# Shaping a minibinder against precorrin-2 dehydrogenase

The surface this binder covers on precorrin-2 dehydrogenase from Aerococcus is an exposed strand edge, flanked by short helical stretches and loops. The binder is a small protein of 85 residues.

Target sequence: MYPVMLDISHWSVLIIGGGRIAERKLQGLIKEAAQVTVLAPRVTERIADWARKGKLIWSQQAYQGPLDLQGYQMIFACTDQAEINQAIAEDLGSGQLINQTGDKRASNFFNMKTINHEGYLIAISSQGQSPAGAKALGESIASYLKDKENRI

Starting binder: DKPKIDVKVTWDKNLAVVSIEINNGKKIEVRLPKNGDRKVAFDYGEDGKYSVYIELKKEKDKAKLFVEIKDKDGKVVFEKVYEER

Folding the sequences together gives this model.
Amino acid sequence: MYPVMLDISHWSVLIIGGGRIAERKLQGLIKEAAQVTVLAPRVTERIADWARKGKLIWSQQAYQGPLDLQGYQMIFACTDQAEINQAIAEDLGSGQLINQTGDKRASNFFNMKTINHEGYLIAISSQGQSPAGAKALGESIASYLKDKENRI
Amino acid sequence: DKPKIDVKVTWDKNLAVVSIEINNGKKIEVRLPKNGDRKVAFDYGEDGKYSVYIELKKEKDKAKLFVEIKDKDGKVVFEKVYEER
């Protein structure tokens, strides 16, 4: 696993799925990417509201095949149907980034837990072992840094 | 007080590409695969002054594309059907 920071400010990003997982991914993406598209027949109210505010493009249908993936550098497969998520992974073009939620082996990039402190970014990964453990460690580190600052 | 609306549709082998620019704002490109029906919705601009709806319907060998743009009051300010040759 090779940790990197990516500047996606010029990228088109595709989210396939319109549920709460997609909503969580979108919270960070709509501020960073040049264009974000959600492909889903139905979406949460929050996602629909973001579309109505011009923050993303809502493509109102299910995944249909490899043509749906053309033109995107980064793809999140967030459907509740494992067969669809697997088909997306198999349909990828060369050089595309995919995160298939809940399937580490079908993904070639991953989000990390981040902490921002005094202009520094700390990134934490359990490498798929314990999302709860990564969260707990992040909270402990953030608490330590705040407590250390107050003593000085 | 009518908006300047520039909508261009390009028909490729597998895609319809819709380019939208309103009042010299940012050009938005929407890609619609022609292998099935597509519906796309979003508002144009950060303040959401215009709502954009695009529908592609695939027939046997050709596609039709409908573009509708409404202002904040819900008034249709652009409406056109594009047919693939």

At the outset, the binder's fourth strand runs along target residues Ile57 to Gln61, held by backbone hydrogen bonds. Nearby, binder Asn14, Pro33 and Asn35 gather around target Leu67, and binder Arg38 forms a salt bridge with target Asp68.

Every structure and every effect on binding here is computed by a prediction model, not measured. Each step mutates the binder and is compared with the working design, the best one so far.

## 1. Aspartate 37 to serine

Binder Asp37 sits in a loop and only grazes target Gln61 and Gln64. With serine there, predicted binding is weaker, and the mutation is dropped.

The model cannot place this variant with confidence. Such faint contacts explain little, though the negative charge may help organize the loop beside binder Arg38.

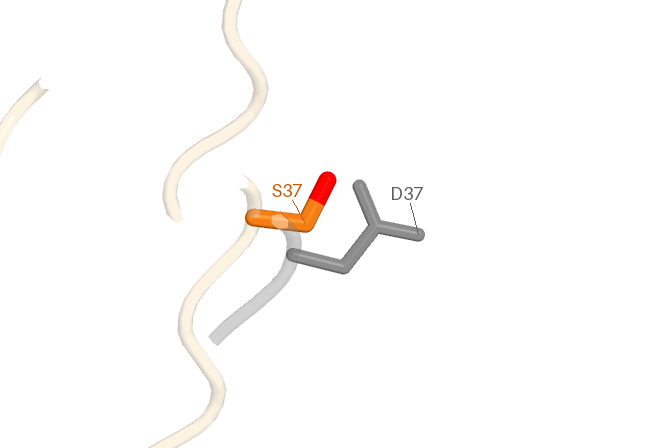
Aspartate 37 to serine, with no target residue near enough to draw; close-ups show old side chains in gray, new ones in orange and target residues in blue. Only one of the repeated predictions is pictured each time, with dashes for its possible hydrogen bonds; a bond that most other predictions lack is treated as absent in the text.

## 2. Asparagine 14 to tyrosine, glycine 36 to glutamate

Both are loop positions: binder Asn14 rests against target Leu67, and Gly36 brushes target Gln64. The pair brings a large predicted loss and is discarded.

No reliable pose emerges. Tyrosine could crowd Leu67, or the loop could need glycine's flexibility, but the two effects cannot be separated.

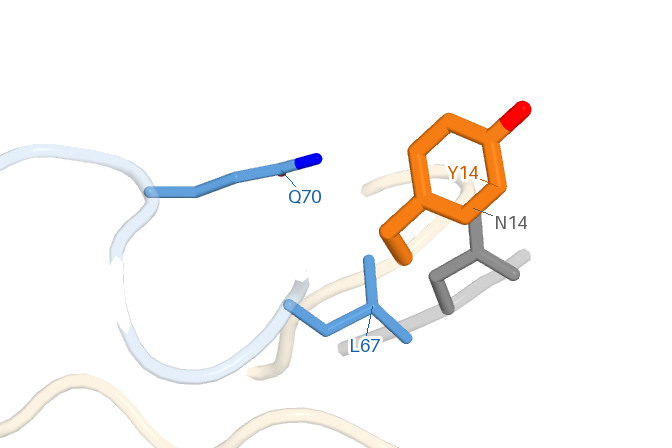
Asparagine 14 to tyrosine, with target Leu67 and Gln70.

## 3. Phenylalanine 78 to tyrosine

Binder Phe78, on the seventh strand, has no lasting contact with the target. Computed binding goes up, and Tyr78 joins the working design.

Tyrosine stays clear of the target too, so the contacts do not account for the gain. Its added hydroxyl may act through the binder's own fold.

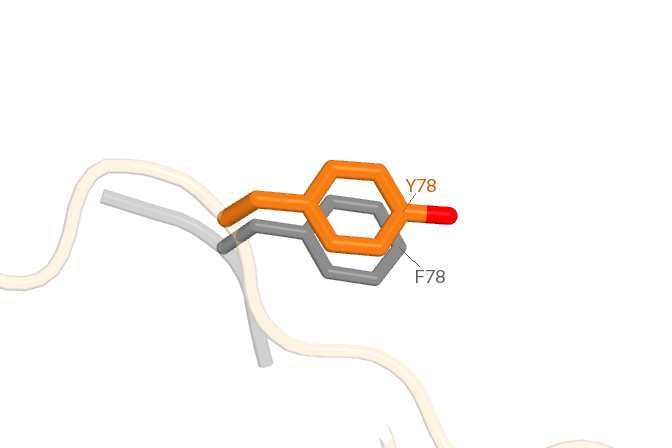
Phenylalanine 78 to tyrosine, with no target residue in drawing range.

## 4. Leucine 15 to alanine, valine 40 to leucine

Binder Leu15, on the second strand, just reaches target Gln70, while Val40 on the fourth lies against target Ser59. By the model, this variant is much less likely to bind, so neither mutation stays.

Its placement is uncertain. Alanine removes hydrophobic bulk at one site while leucine adds it beside the paired strands, and either could be responsible.

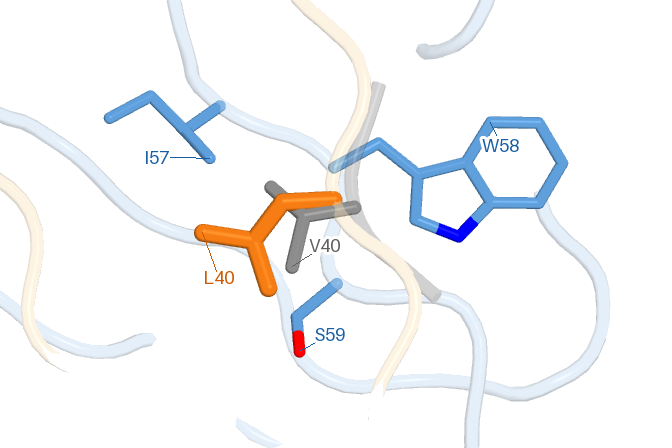
Valine 40 to leucine, with target Ile57, Trp58 and Ser59.

## 5. Arginine 31 to glutamine

From the third strand, binder Arg31 lightly touches target Gln70 and Gly71. The glutamine version is inferior by the score, and arginine remains.

Glutamine makes the same light contacts. Arginine's charge or reach may matter, but no lost interaction shows why.

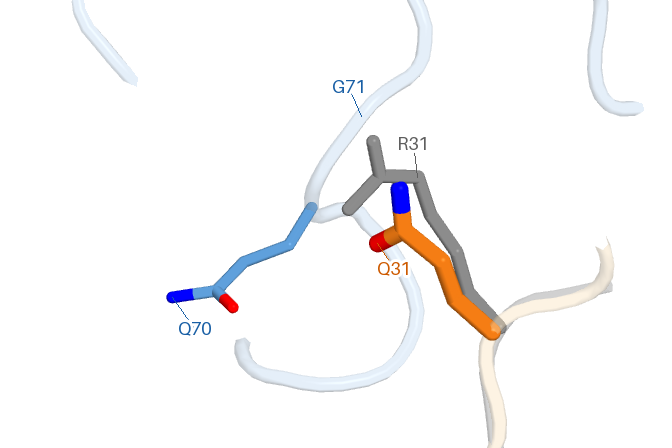
Arginine 31 to glutamine, with target Gln70 and Gly71.

## 6. Lysine 39 to leucine, aspartate 43 to glutamine

On the fourth strand, the backbone of binder Lys39 hydrogen bonds to target Gln60 and Gln61. Asp43 bonds backbone to backbone with target Ala51 and leans on Arg52. The result is a predicted loss, and the working design stands.

All those contacts survive, and Leu39 adds packing against Gln60. Removing two charges might be the cost, although the contacts themselves offer no explanation.

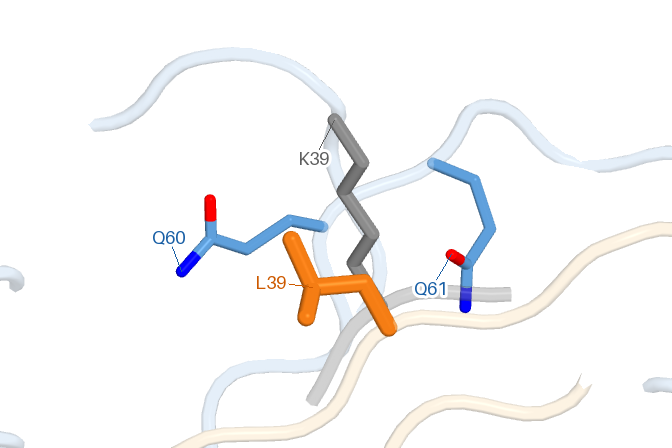
Lysine 39 to leucine, with target Gln60 and Gln61.

## 7. Phenylalanine 42 to arginine

Binder Phe42, also on the fourth strand, presses against target Ile57. Computed binding falls sharply with arginine, so phenylalanine is retained.

The model finds no convincing arrangement for the complex. This mutation comes alone, and the likely lesson is that a flexible, charged side chain is a poor substitute for a nonpolar ring against isoleucine.

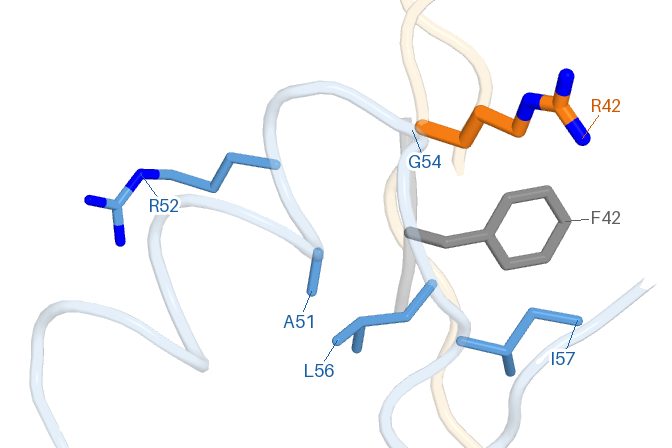
Phenylalanine 42 to arginine, with target Ala51, Arg52, Gly54, Leu56 and Ile57.

## 8. Leucine 15 to isoleucine, aspartate 43 to glycine

Binder Leu15 is in marginal contact with target Gln70, and Asp43 meets target Ala51 and Arg52. Together the mutations give a predicted gain, and both are carried forward.

The binder shifts. Ile15 nestles against target Leu67 and Gln70, while Gly43 has no stable contact. Binder Val30 now meets target Ile57, and Arg31 bonds to the backbone of target Gln70 and touches Tyr72. Binder Arg38 loses target Gln61 and Asp68, and Lys39 loses its backbone pairing with Gln60. The new packing may outweigh these losses, but neither mutation can claim the credit alone.

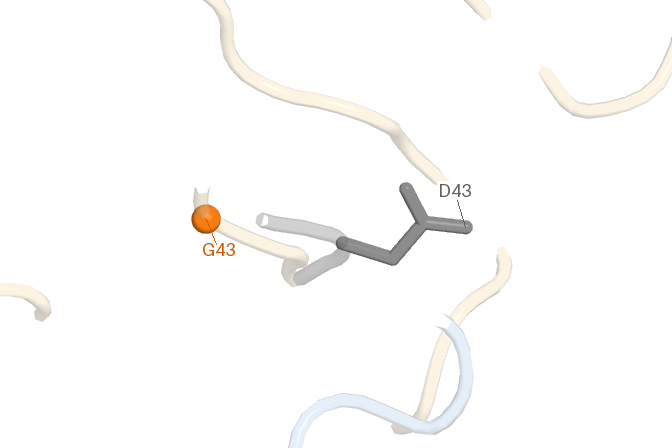
Aspartate 43 to glycine, with the old binder laid onto the new pose and no target residue close enough to show.

## 9. Alanine 63 to valine

Binder Ala63 lies on the sixth strand, without a persistent target contact. Predicted binding is essentially unchanged, and the working design keeps alanine.

Valine does not engage the target either. A salt bridge appears between binder Lys39 and target Asp68, with no evident benefit.

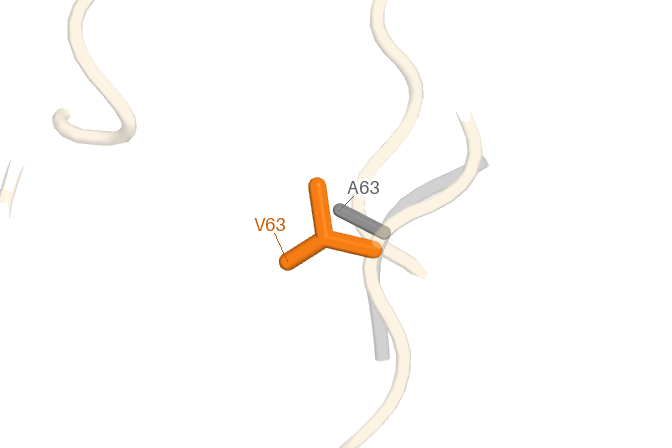
Alanine 63 to valine, with no target residue near enough to appear.

## 10. Glutamate 29 to arginine

Binder Glu29, on the third strand, has a backbone hydrogen bond to target Gln35. Reversing its charge makes the design less likely to bind, by the model, and the mutation is set aside.

The bond persists, but binder Pro33 loses contact with target Asp68. Perhaps a positive charge so near binder Arg31 unsettles this strand.

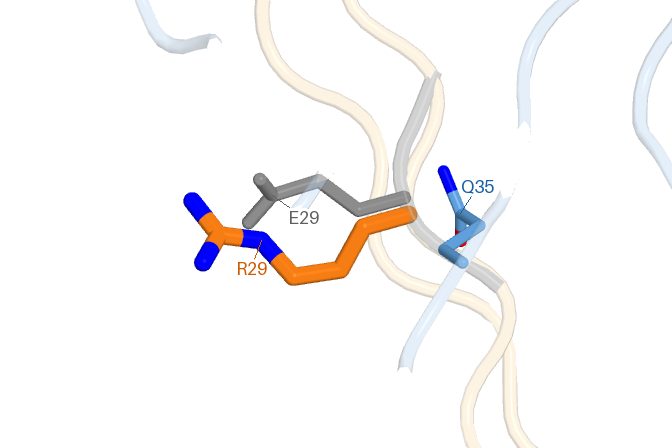
Glutamate 29 to arginine, with target Gln35.

## 11. Isoleucine 15 to asparagine, valine 30 to leucine

In the current pose, binder Ile15 touches target Leu67 and Gln70, and Val30 touches target Ile57. Predicted binding is far weaker with these replacements, and both are rejected.

There is no trustworthy pose to inspect. Polar asparagine is probably a poor partner for Leu67, though the larger leucine at 30 could also be at fault.

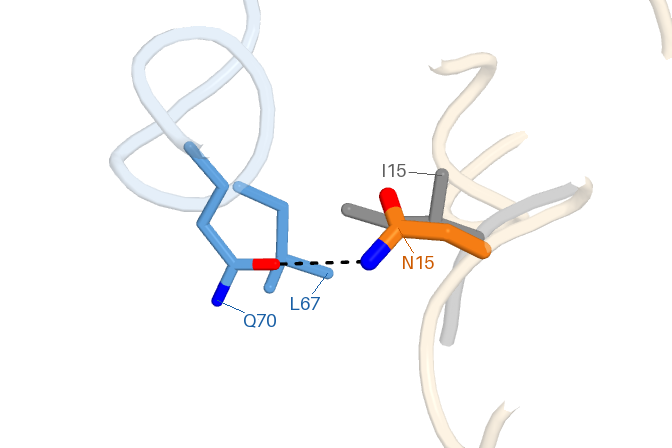
Isoleucine 15 to asparagine, with target Leu67 and Gln70.

## 12. Phenylalanine 42 to lysine, tyrosine 44 to arginine

Since the shift, binder Phe42 pairs its backbone with target Trp58 and lies against Trp58 and Gln60. Tyr44, on the same strand, covers target Ala51 and Arg52. The variant is far inferior by the score and goes no further.

The model cannot settle on a binding position. Two aromatic surfaces give way to positive charges near target Arg52 and Lys53, so lost packing and repulsion are both plausible.

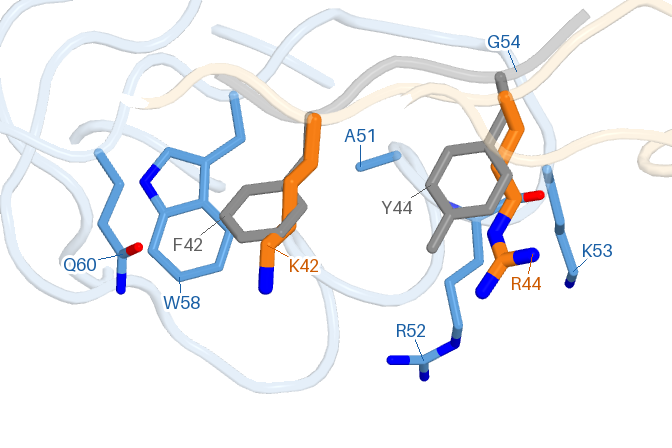
Tyrosine 44 to arginine and phenylalanine 42 to lysine, laid onto the earlier design's pose, with target Ala51, Arg52, Lys53, Gly54, Trp58 and Gln60.

## 13. Isoleucine 15 to methionine, alanine 41 to serine

Binder Ile15 sits against target Leu67 and Gln70, while Ala41 on the fourth strand skims target Trp58 and Ser59. This time computed binding rises substantially, and both mutations enter the working design.

The pose moves again. Met15 keeps both of isoleucine's partners, and Ser41 pairs its backbone with Trp58. Binder Arg38 regains target Gln61 and Asp68, and Lys39 again pairs with Gln60. Binder Ile28 and Val30 leave target Ile57, and Arg31 gives up its bond to Gln70.

Flexible methionine may let the binder hold Leu67 while restoring the original strand alignment. Serine may contribute too, since the two are tested only together.

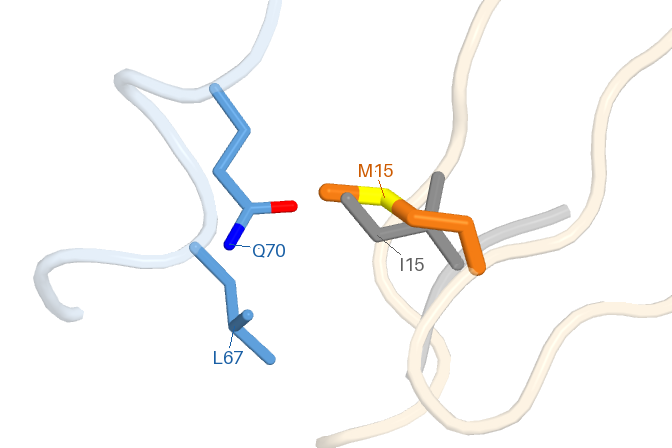
Isoleucine 15 to methionine, with target Leu67 and Gln70.

## 14. Glutamate 29 to phenylalanine

Binder Glu29 still bonds to target Gln35 through its backbone. The score is about level with phenylalanine, so glutamate stays.

That bond holds, binder Arg31 touches target Gly71, and Arg38 adds a hydrogen bond to target Gln64. The negative charge appears dispensable, which suggests that the loss in step 10 comes from something arginine introduces.

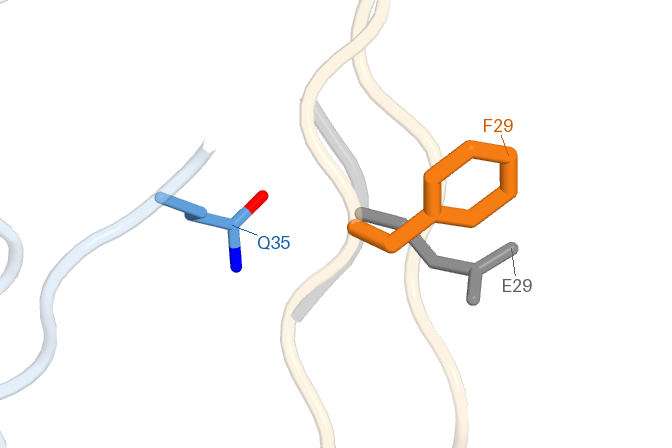
Glutamate 29 to phenylalanine, with target Gln35.

## 15. Valine 40 to threonine, phenylalanine 42 to histidine

Binder Val40 rests on target Ser59, and Phe42 is back against target Ile57. A large predicted loss follows, leaving the working design as it is.

Thr40 now makes the backbone bonds to target Gln60 and Gln61. His42 pairs with and leans on Trp58, and hydrogen bonds to Gln60. Binder Ile28 and Val30 meet Ile57, but Met15 loses Leu67 and Arg38 loses Gln61 and Asp68. The strand seems to slip by one residue, perhaps because its contact face has become more polar.

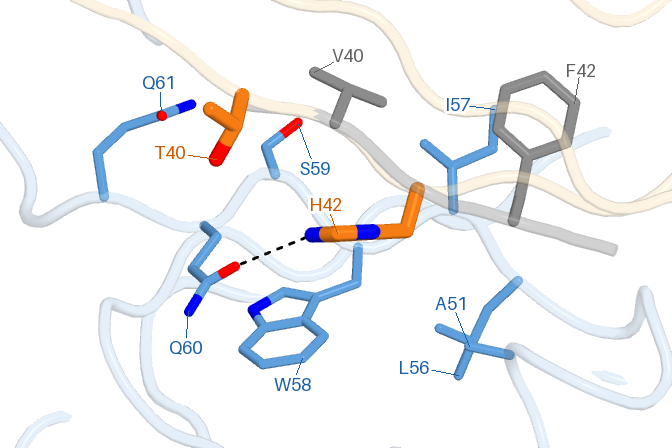
Phenylalanine 42 to histidine and valine 40 to threonine, with target Ala51, Leu56, Ile57, Trp58, Ser59, Gln60 and Gln61.

## 16. Aspartate 37 to glutamate

Binder Asp37 remains at the fringe, near target Gln61 and Gln64. Computed binding holds roughly steady, and the mutation is not adopted.

Glutamate touches the same residues just as lightly. Taken with the serine result in step 1, this suggests that charge matters more here than length.

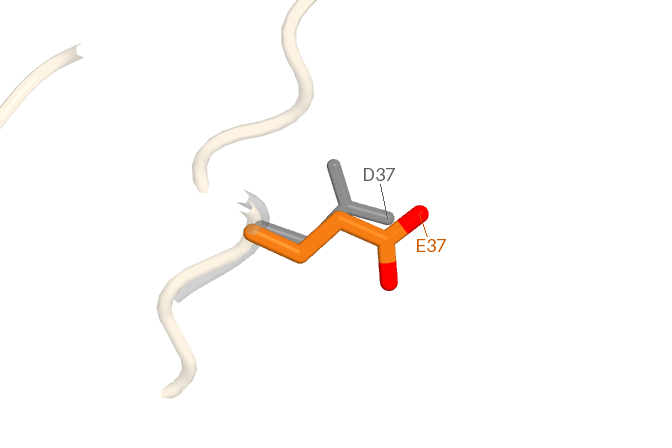
Aspartate 37 to glutamate, with no target residue close enough to include.

## 17. Proline 33 to valine, valine 40 to alanine

Binder Pro33, on the third strand, contacts target Leu67, and Val40 contacts target Ser59. By the model, the variant is about as likely to bind as before, and the working design is retained.

Val33 keeps the Leu67 contact, while Ala40 only brushes target Ile57, Trp58 and Ser59. Binder Met15 and Asn35 lose Leu67, and Arg31 gains target Gly71. Small nonpolar replacements seem tolerated here, although opposing effects could be cancelling.

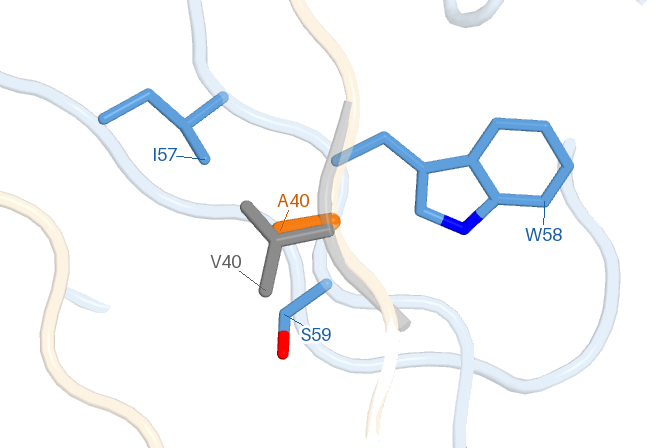
Valine 40 to alanine, with target Ile57, Trp58 and Ser59.

## The final design

The best design comes from step 13, with a confidently modelled interface and predicted binding far stronger than at the start. It carries leucine 15 to methionine, alanine 41 to serine, aspartate 43 to glycine and phenylalanine 78 to tyrosine.

Final binder: DKPKIDVKVTWDKNMAVVSIEINNGKKIEVRLPKNGDRKVSFGYGEDGKYSVYIELKKEKDKAKLFVEIKDKDGKVVYEKVYEER

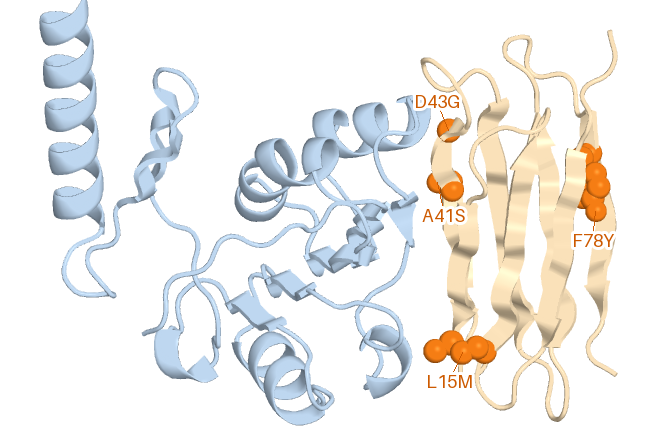
The final complex, with the target in pale blue, the binder in pale orange and side chains that differ from the start as orange spheres.

## What this target wants

The predictions favor a binder strand paired along the target's exposed edge, with backbone bonds from binder Lys39 to target Gln60, Ser41 to Trp58 and Gly43 to Ala51. Along that strand they favor phenylalanine at 42 against target Ile57, a small nonpolar residue at 40 over Ser59, and arginine at 38 to reach Asp68.

Around target Leu67, the preferred arrangement has a sizeable hydrophobic residue at binder position 15, alongside Asn14, Pro33 and Asn35. Methionine appears in the best design, though position 15 is never changed alone. The model also prefers an acidic residue at binder position 37, arginine at 31 and tyrosine at 78, for reasons the contacts leave open.

The clearest thing to avoid is arginine at binder position 42, and arginine at 29 is also disfavored. Paired mutations add less certain warnings against lysine or histidine at 42, alanine or asparagine at 15, and leucine or threonine at 40.